# Designing a minibinder against a cupin

The target is a cupin from the Bacteroidota/Chlorobiota group.

Target sequence: MEKHSIKKFITKSFNEPDEKTGLPGAILESVQLGELTIHRMTFEPGWRWTASLPEILGTETCEFEHPAWILLSGRFVVKMNDGRTQEYGPGDLGMIPPGHDAWVKGDAPVVALDIQINR

Starting binder sequence: SSKLLELLEELLSKLSPKNFMQAVMSNAELFAEIYRFMGDVKGSEKERRLAKKLKRALRELARGANDEEKMEKAIEEIEKVMEEFRKANQ

Here is the predicted structure of the unmutated complex.
């Protein structure tokens, strides 16, 4: 059986993202990196999913999944619909299923990465 | 209603399987307007059931981000609901 390997030598930078979207209290920057989509998310203090985005997306909680969530700066809390809760600080990683709320903890902005596999 | 159908047609024209999260977030106001119309549906029980199906399909669309097959299935369900709304208004 042939091994899977990366065949492209690709360089990207969030200084020139493929897409950038401004939202209430948040910025979403995206790059396409081969078969991956990588988002850099910036959330301001006071940001909370259910207070900011459910009205817009028509859901009570975030239904996106985050296979690889990486916290770079600030502090961020994720609460699953079943009550499980995790706080993330710089250097923490997580896998976050659909069905959660999330918010910035403290007075510093949050910067995080979200790595998605294009399927 | 014909306004809801117009909003749904606009939404579907803007979605892309490869950049779904960006497309949804960039058009969040359109999603919010659609959900407001669905929440205000005061028609027959059939129309209310269709609105519930639509809400479920939109939720599955968000859950299918970056998964082309799941996204296509959710879009197909939205299109089925739209056709049922068209028939109900004839």

All structures and binding outcomes here come from computation, and none has been measured.

## Variant 1

Q: The starting design is the first template, meaning the best design so far. It has no reliable placement on the target, so no contacts can be assigned. What does A32M, in the binder's helix 2, do?

A: The predicted effect is neutral. The longer side chain leaves the placement uncertain, and the template stays.

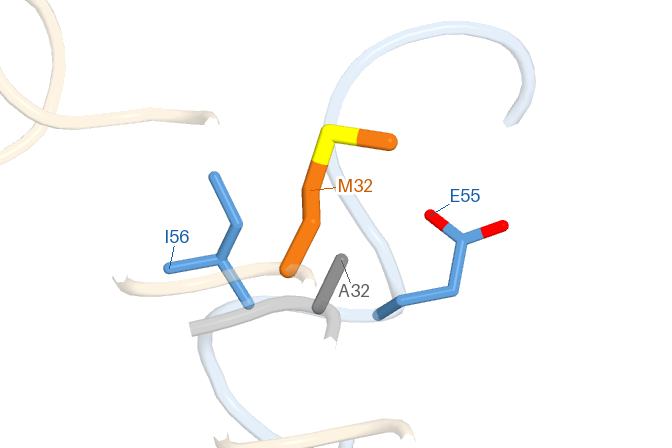
A32M near target E55 and I56, with the old side chain gray, the new one orange and target residues blue. Throughout, dashed lines are the polar contacts of just the one model drawn; the text counts only contacts that most of the models share.

## Variant 2

Q: F31H+Y35V replaces two large aromatic residues in helix 2, neither with established contacts. How does it compare?

A: It ranks lower and is dropped. Neither design docks convincingly, so contacts cannot explain the difference.

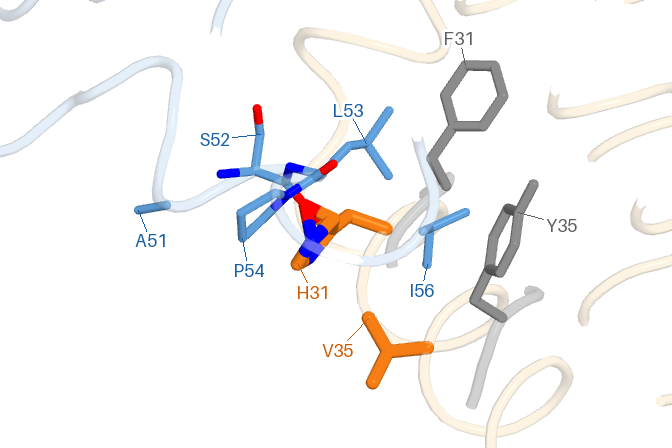
F31H+Y35V near target L53, P54 and I56, with the old binder laid onto the new pose.

## Variant 3

Q: Binder M25, also in helix 2, has no known partner yet. What follows from M25F?

A: The modelled interaction gets stronger, and this variant becomes the template. The binder now has a defined position, with F25 against target T21, L23 and L28. A broad, rigid ring probably fills this largely nonpolar patch better than flexible methionine.

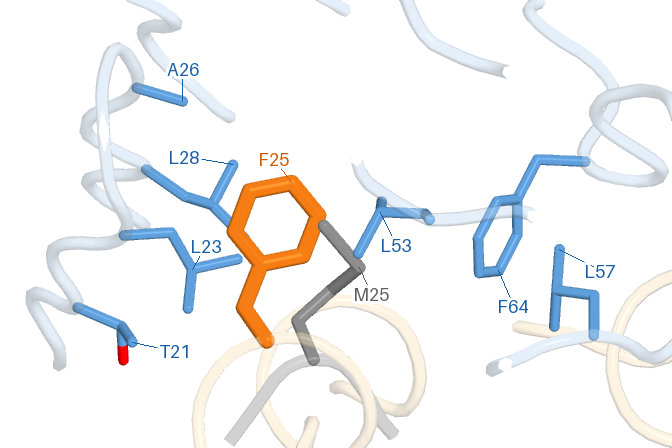
M25F with target T21, L23 and L28.

## Variant 4

Q: Binder V24 touches target F64, and F25 covers target T21, L23 and L28. Loop residue N66 hydrogen-bonds to target T37 and N118, lies against Q116 and pairs its backbone with R119. How does V24T+F25M+N66H fare?

A: It is computed to be highly unfavorable, and no dependable pose remains. Undoing the previous gain is a likely cause, though a hydroxyl beside target F64 or a ring at binder position 66 may add to the damage.

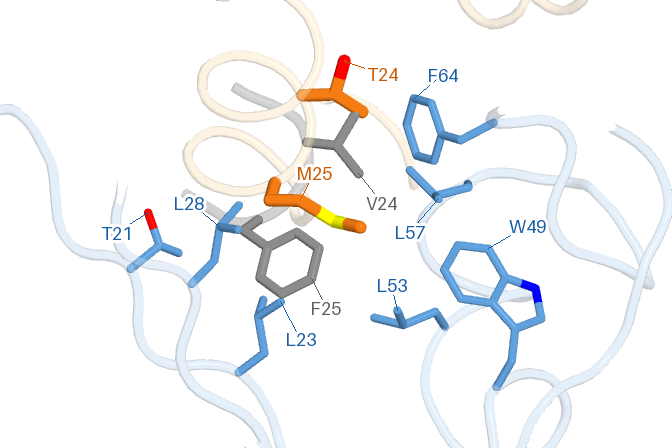
F25M and V24T with target L23, L28 and F64.

## Variant 5

Q: Binder A32 grazes target E55 and I56, A62 in helix 3 meets target E63 and F64, and E68 in helix 4 bonds backbone to backbone with target R119. What comes of A32R+A62V+E68S?

A: The ranking hardly moves, so the template stays. R32 forms a salt bridge with target E55, V62 keeps alanine's partners, and S68 adds a hydrogen bond to the backbone of target R119. Polar bonds exposed to water often gain little, which may explain the tie.

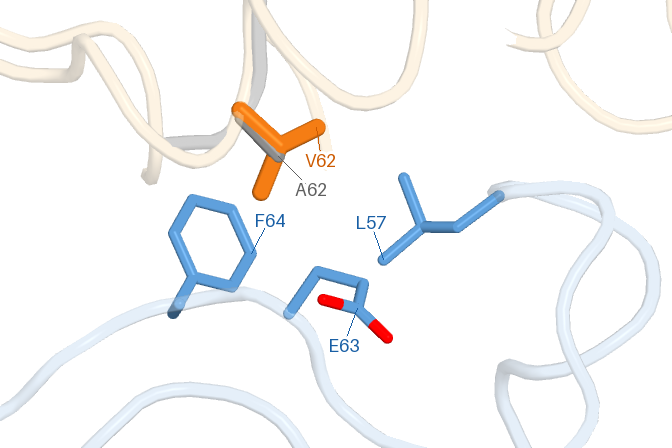
A62V with target L57, E63 and F64.

## Variant 6

Q: Binder A28 rests on target L23. What is the effect of A28K?

A: The predicted effect is neutral, and the swap is not kept. K28 still touches target L23, while binder S26 loses its hydrogen bond to target T21. Lysine's hydrocarbon stem can plausibly stand in for alanine while its charge stays in water.

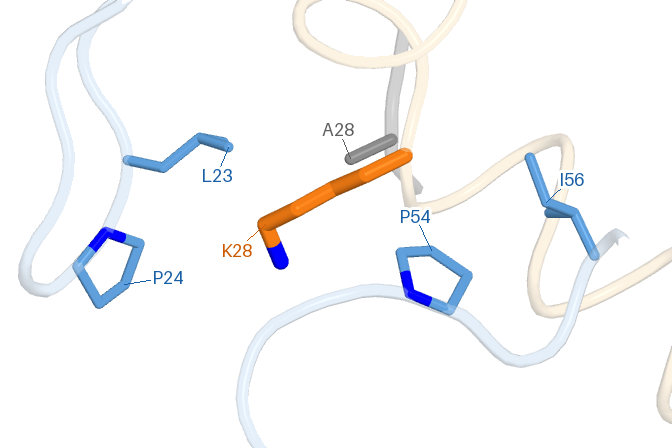
A28K with target L23, P24 and I56.

## Variant 7

Q: Binder M21 nestles among target L28, H39, M41 and F64, while A28 touches target L23 and F31 touches target I56. Where does M21I+A28G+F31E rank?

A: Far lower, with the placement now uncertain. Branched isoleucine may fit methionine's pocket poorly, glycine can loosen a helix, and glutamate puts a charge beside nonpolar target I56. The variant cannot separate these explanations.

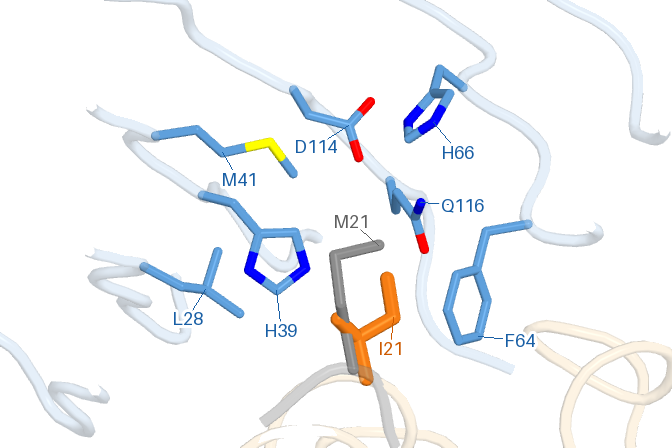
M21I with target L28, H39, M41 and F64.

## Variant 8

Q: Binder Y35 lies along target E55, I56 and L57, whereas M71 in helix 4 has no lasting target contact. What does Y35N+M71F do?

A: The modelled interaction is about as strong as before, and the template holds. N35 stays against target E55 and I56 and hydrogen-bonds to the E55 backbone, while F71 finds no partner. Binder F20 and F31 now reach target L57, perhaps helping to offset the lost tyrosine ring.

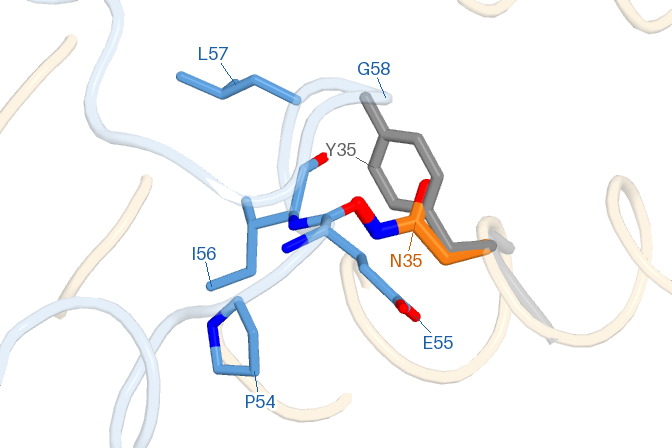
Y35N with target E55, I56 and L57.

## Variant 9

Q: Binder F20 and A62 both contact target F64, with A62 also touching target E63, and F25 covers target T21, L23 and L28. What happens with F20L+F25N+A62N?

A: The predicted effect is strongly negative, and the binder no longer settles in a clear position. Polar amides facing nonpolar surface are a likely problem, although losing the F20 ring could matter too.

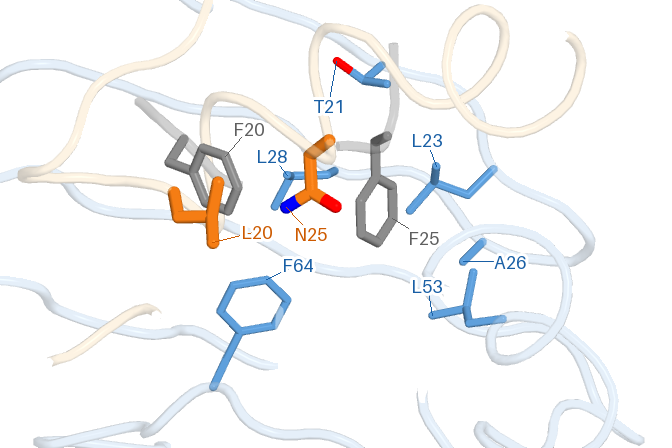
F25N and F20L with target L23, L28 and F64.

## Variant 10

Q: Binder N66 hydrogen-bonds to target T37 and N118, and both N66 and E68 pair with the backbone of target R119. How does N66V+E68R compare?

A: The modelled interaction gets weaker, and the docking becomes unreliable. Valine cannot make asparagine's side-chain hydrogen bonds, and R68 may repel target R119. Either could be responsible.

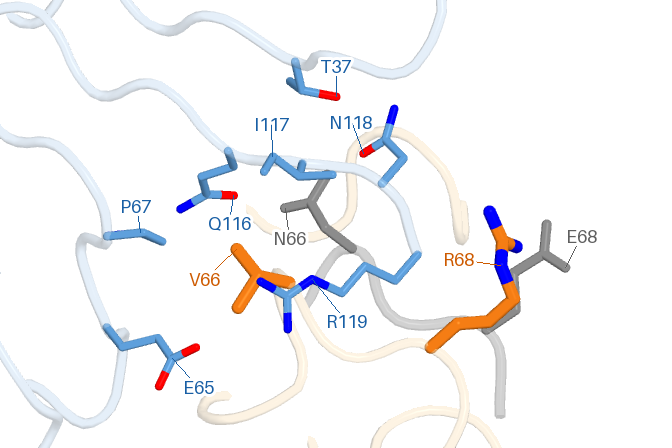
N66V+E68R with target T37, Q116, N118 and R119.

## Variant 11

Q: Binder Q22, in helix 2, hydrogen-bonds to target T21 and S30 and to the backbone of target E19 and L28. What does Q22I do by itself?

A: The swap is computed to be very unfavorable, leaving no trustworthy pose. Glutamine's amide both donates and accepts hydrogen bonds, and isoleucine's side chain does neither. That network on the target's strands appears to anchor the helix.

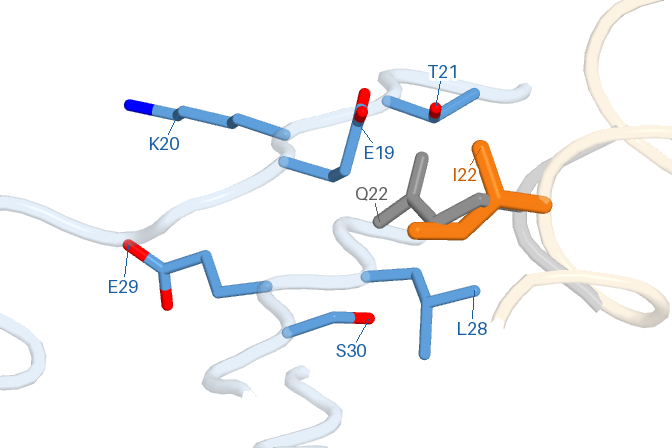
Q22I with target E19, T21, L28 and S30.

## Variant 12

Q: Binder F31 leans on target I56, and Y35 on target E55, I56 and L57. How does F31M+Y35N fare?

A: It ranks much lower and loses its defined placement. Y35N was tolerated in variant 8, so suspicion falls on F31M or the combination. This edge of the interface may need at least one of the two rings.

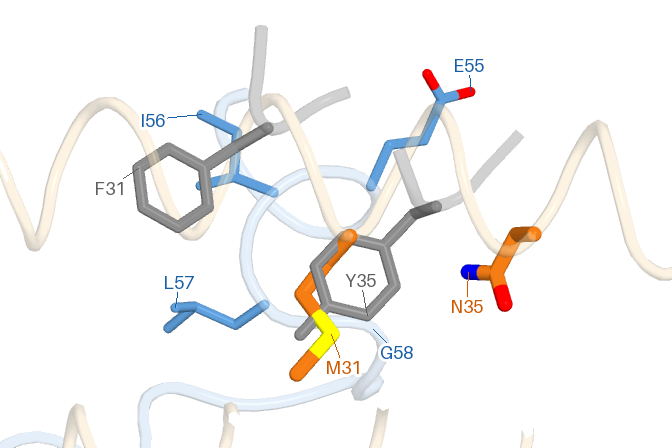
Y35N+F31M with target E55, I56 and L57, the variant laid onto the earlier design's pose.

## Variant 13

Q: Binder Q22 bonds to target T21 and S30, R63 in helix 3 touches target P98 and forms a salt bridge with target E63, and N66 bonds to target T37 and N118. What follows from Q22Y+R63F+N66Q?

A: The modelled interaction gets much weaker, with no convincing pose. Tyrosine probably cannot reproduce the Q22 network, phenylalanine cannot form the salt bridge, and glutamine may overshoot the partners of N66. Their separate costs are unknown.

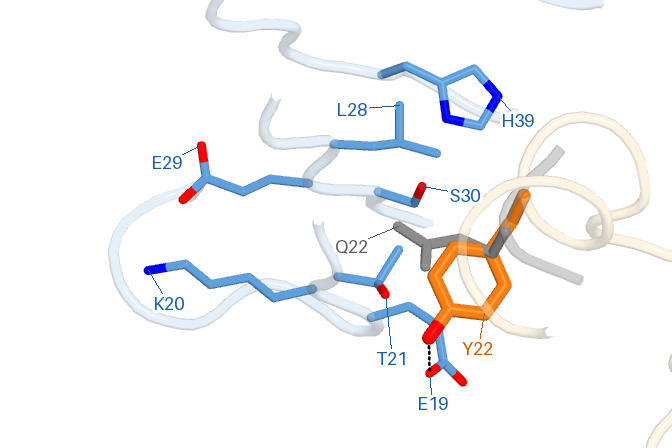
Q22Y with target E19, T21, L28 and S30.

## Variant 14

Q: Binder Y35 contacts target E55, I56 and L57, and A62 contacts target E63 and F64. What is the outcome of Y35N+A62L?

A: The predicted effect is strongly positive, making this the new template. N35 hydrogen-bonds to the backbone of target I56 and L57 and touches G58, while L62 sits against target F64. Binder F25 leaves target T21 and gains L57 and F64.

Leucine may complete a nonpolar cluster around target F64 while asparagine satisfies exposed backbone at a helix end. Y35N brought no gain in its earlier pairings, which suggests that A62L matters, but A62L is never tested alone.

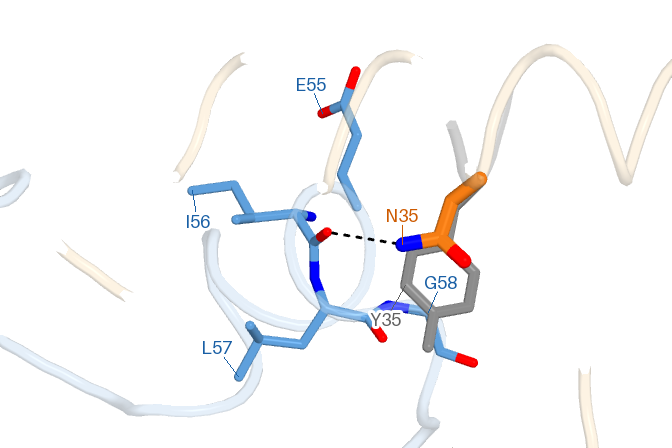
Y35N with target I56, L57 and G58.

## Variant 15

Q: Binder F20 touches target F64, and F25 now spans target L23, L28, L53, L57 and F64. N66 lies against target Q116 and bonds to target N118 and R119. How does F20Y+F25L+N66Y compare?

A: It is computed to be highly unfavorable, although it still docks. Y20 has no steady partner, and L25 no longer reaches target L53 or L57. Y66 touches target F64, E65 and Q116 and bonds to the E65 backbone, giving up N118 and R119. A thinner nonpolar core may be part of the cause.

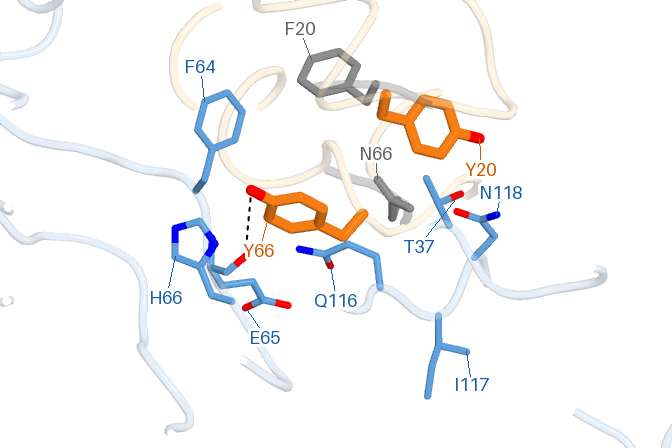
N66Y and F20Y with target F64, E65, Q116 and N118.

## Variant 16

Q: Binder E29 in helix 2 and M71 in helix 4 have no lasting target contacts, and loop residue D67 only brushes target R119. What does E29D+D67S+M71F do?

A: It ranks higher and takes over as the template. None of the new side chains touches the target steadily, so any benefit is probably indirect and cannot be assigned to one swap. The backbones of binder P17 and K18 now hydrogen-bond to target Q116, and S26 bonds to target T21. Meanwhile, binder F25, F31 and N66 lose contacts with target L53, I56 and N118, respectively.

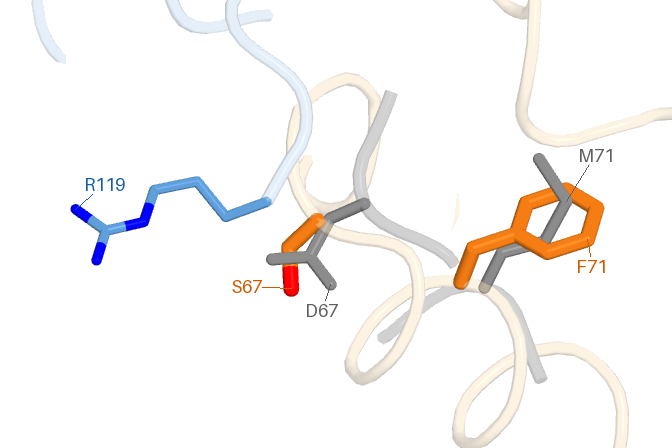
D67S and M71F with target R119.

## Variant 17

Q: In this template, binder Q22 lies against target E19 and L28 and hydrogen-bonds to target T21 and S30. What does Q22I do here?

A: The modelled interaction gets far weaker, and the pose becomes uncertain. As in variant 11, the amide's hydrogen bonds seem essential, and the gains elsewhere do not compensate.

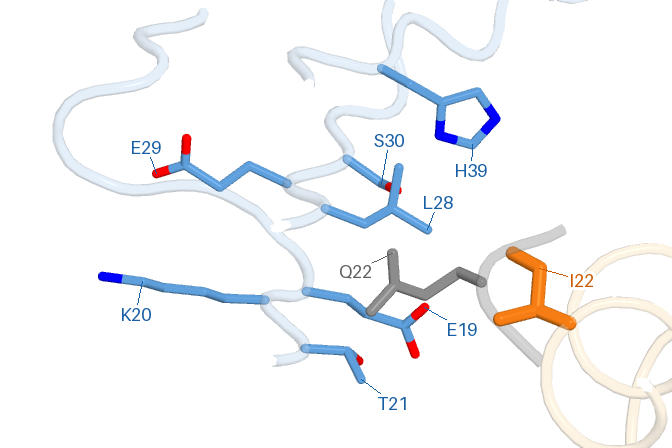
Q22I with target E19, T21, L28 and S30, the variant laid onto the earlier design's pose.

## Variant 18

Q: Binder loop residue L15 has no regular target partner, Q22 bonds to target T21 and S30, and S26 also bonds to target T21. How does L15A+Q22I+S26K fare?

A: The predicted effect is strongly negative, with no reliable placement. Q22I alone is enough to do this, so little can be concluded about the other two swaps.

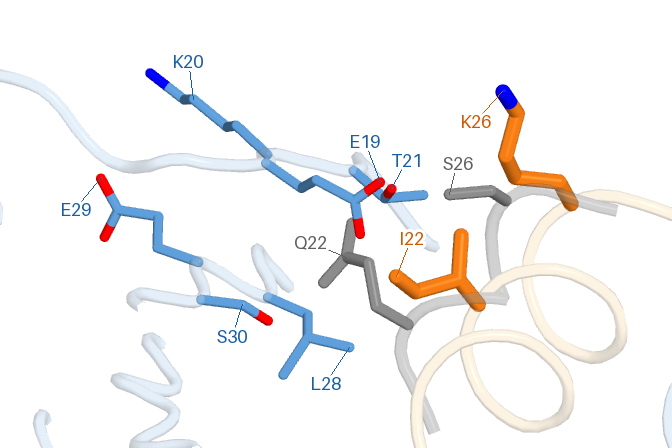
Q22I and S26K with target E19, T21 and S30.

## What the target wants

The best design is variant 16, carrying M25F+E29D+Y35N+A62L+D67S+M71F. It ranks far higher than the start and has a confidently predicted interface.

Final binder sequence: SSKLLELLEELLSKLSPKNFMQAVFSNADLFAEINRFMGDVKGSEKERRLAKKLKRALRELLRGANSEEKFEKAIEEIEKVMEEFRKANQ

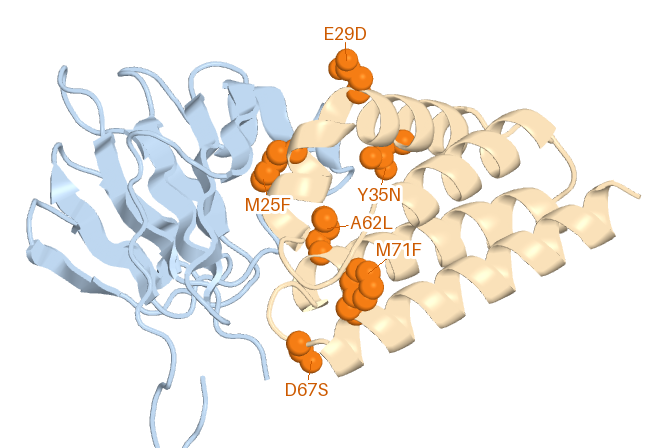
The final complex, with the target pale blue, the binder pale orange and side chains that differ from the start as orange spheres.

The predictions favor a nonpolar core around target F64, built from binder F20, M21, V24, F25 and L62. Phenylalanine at 25, which also covers target L23, L28 and L57, has the most direct support. M21 reaches toward target H39 and M41.

Around that core, they favor well-placed amides. Binder Q22 bonds to target T21 and S30, N35 to the backbone of target I56 and L57, and N66 to the backbone of target E65 and I117. Binder R63 supplies a positive charge for target E63.

The clearest swap to avoid is Q22I. Variants that replace F20, M21, F25, F31, R63 or N66 also rank lower, though always with other swaps present. Adding lysine at 28 or arginine at 32 brings no predicted gain in the variants tried.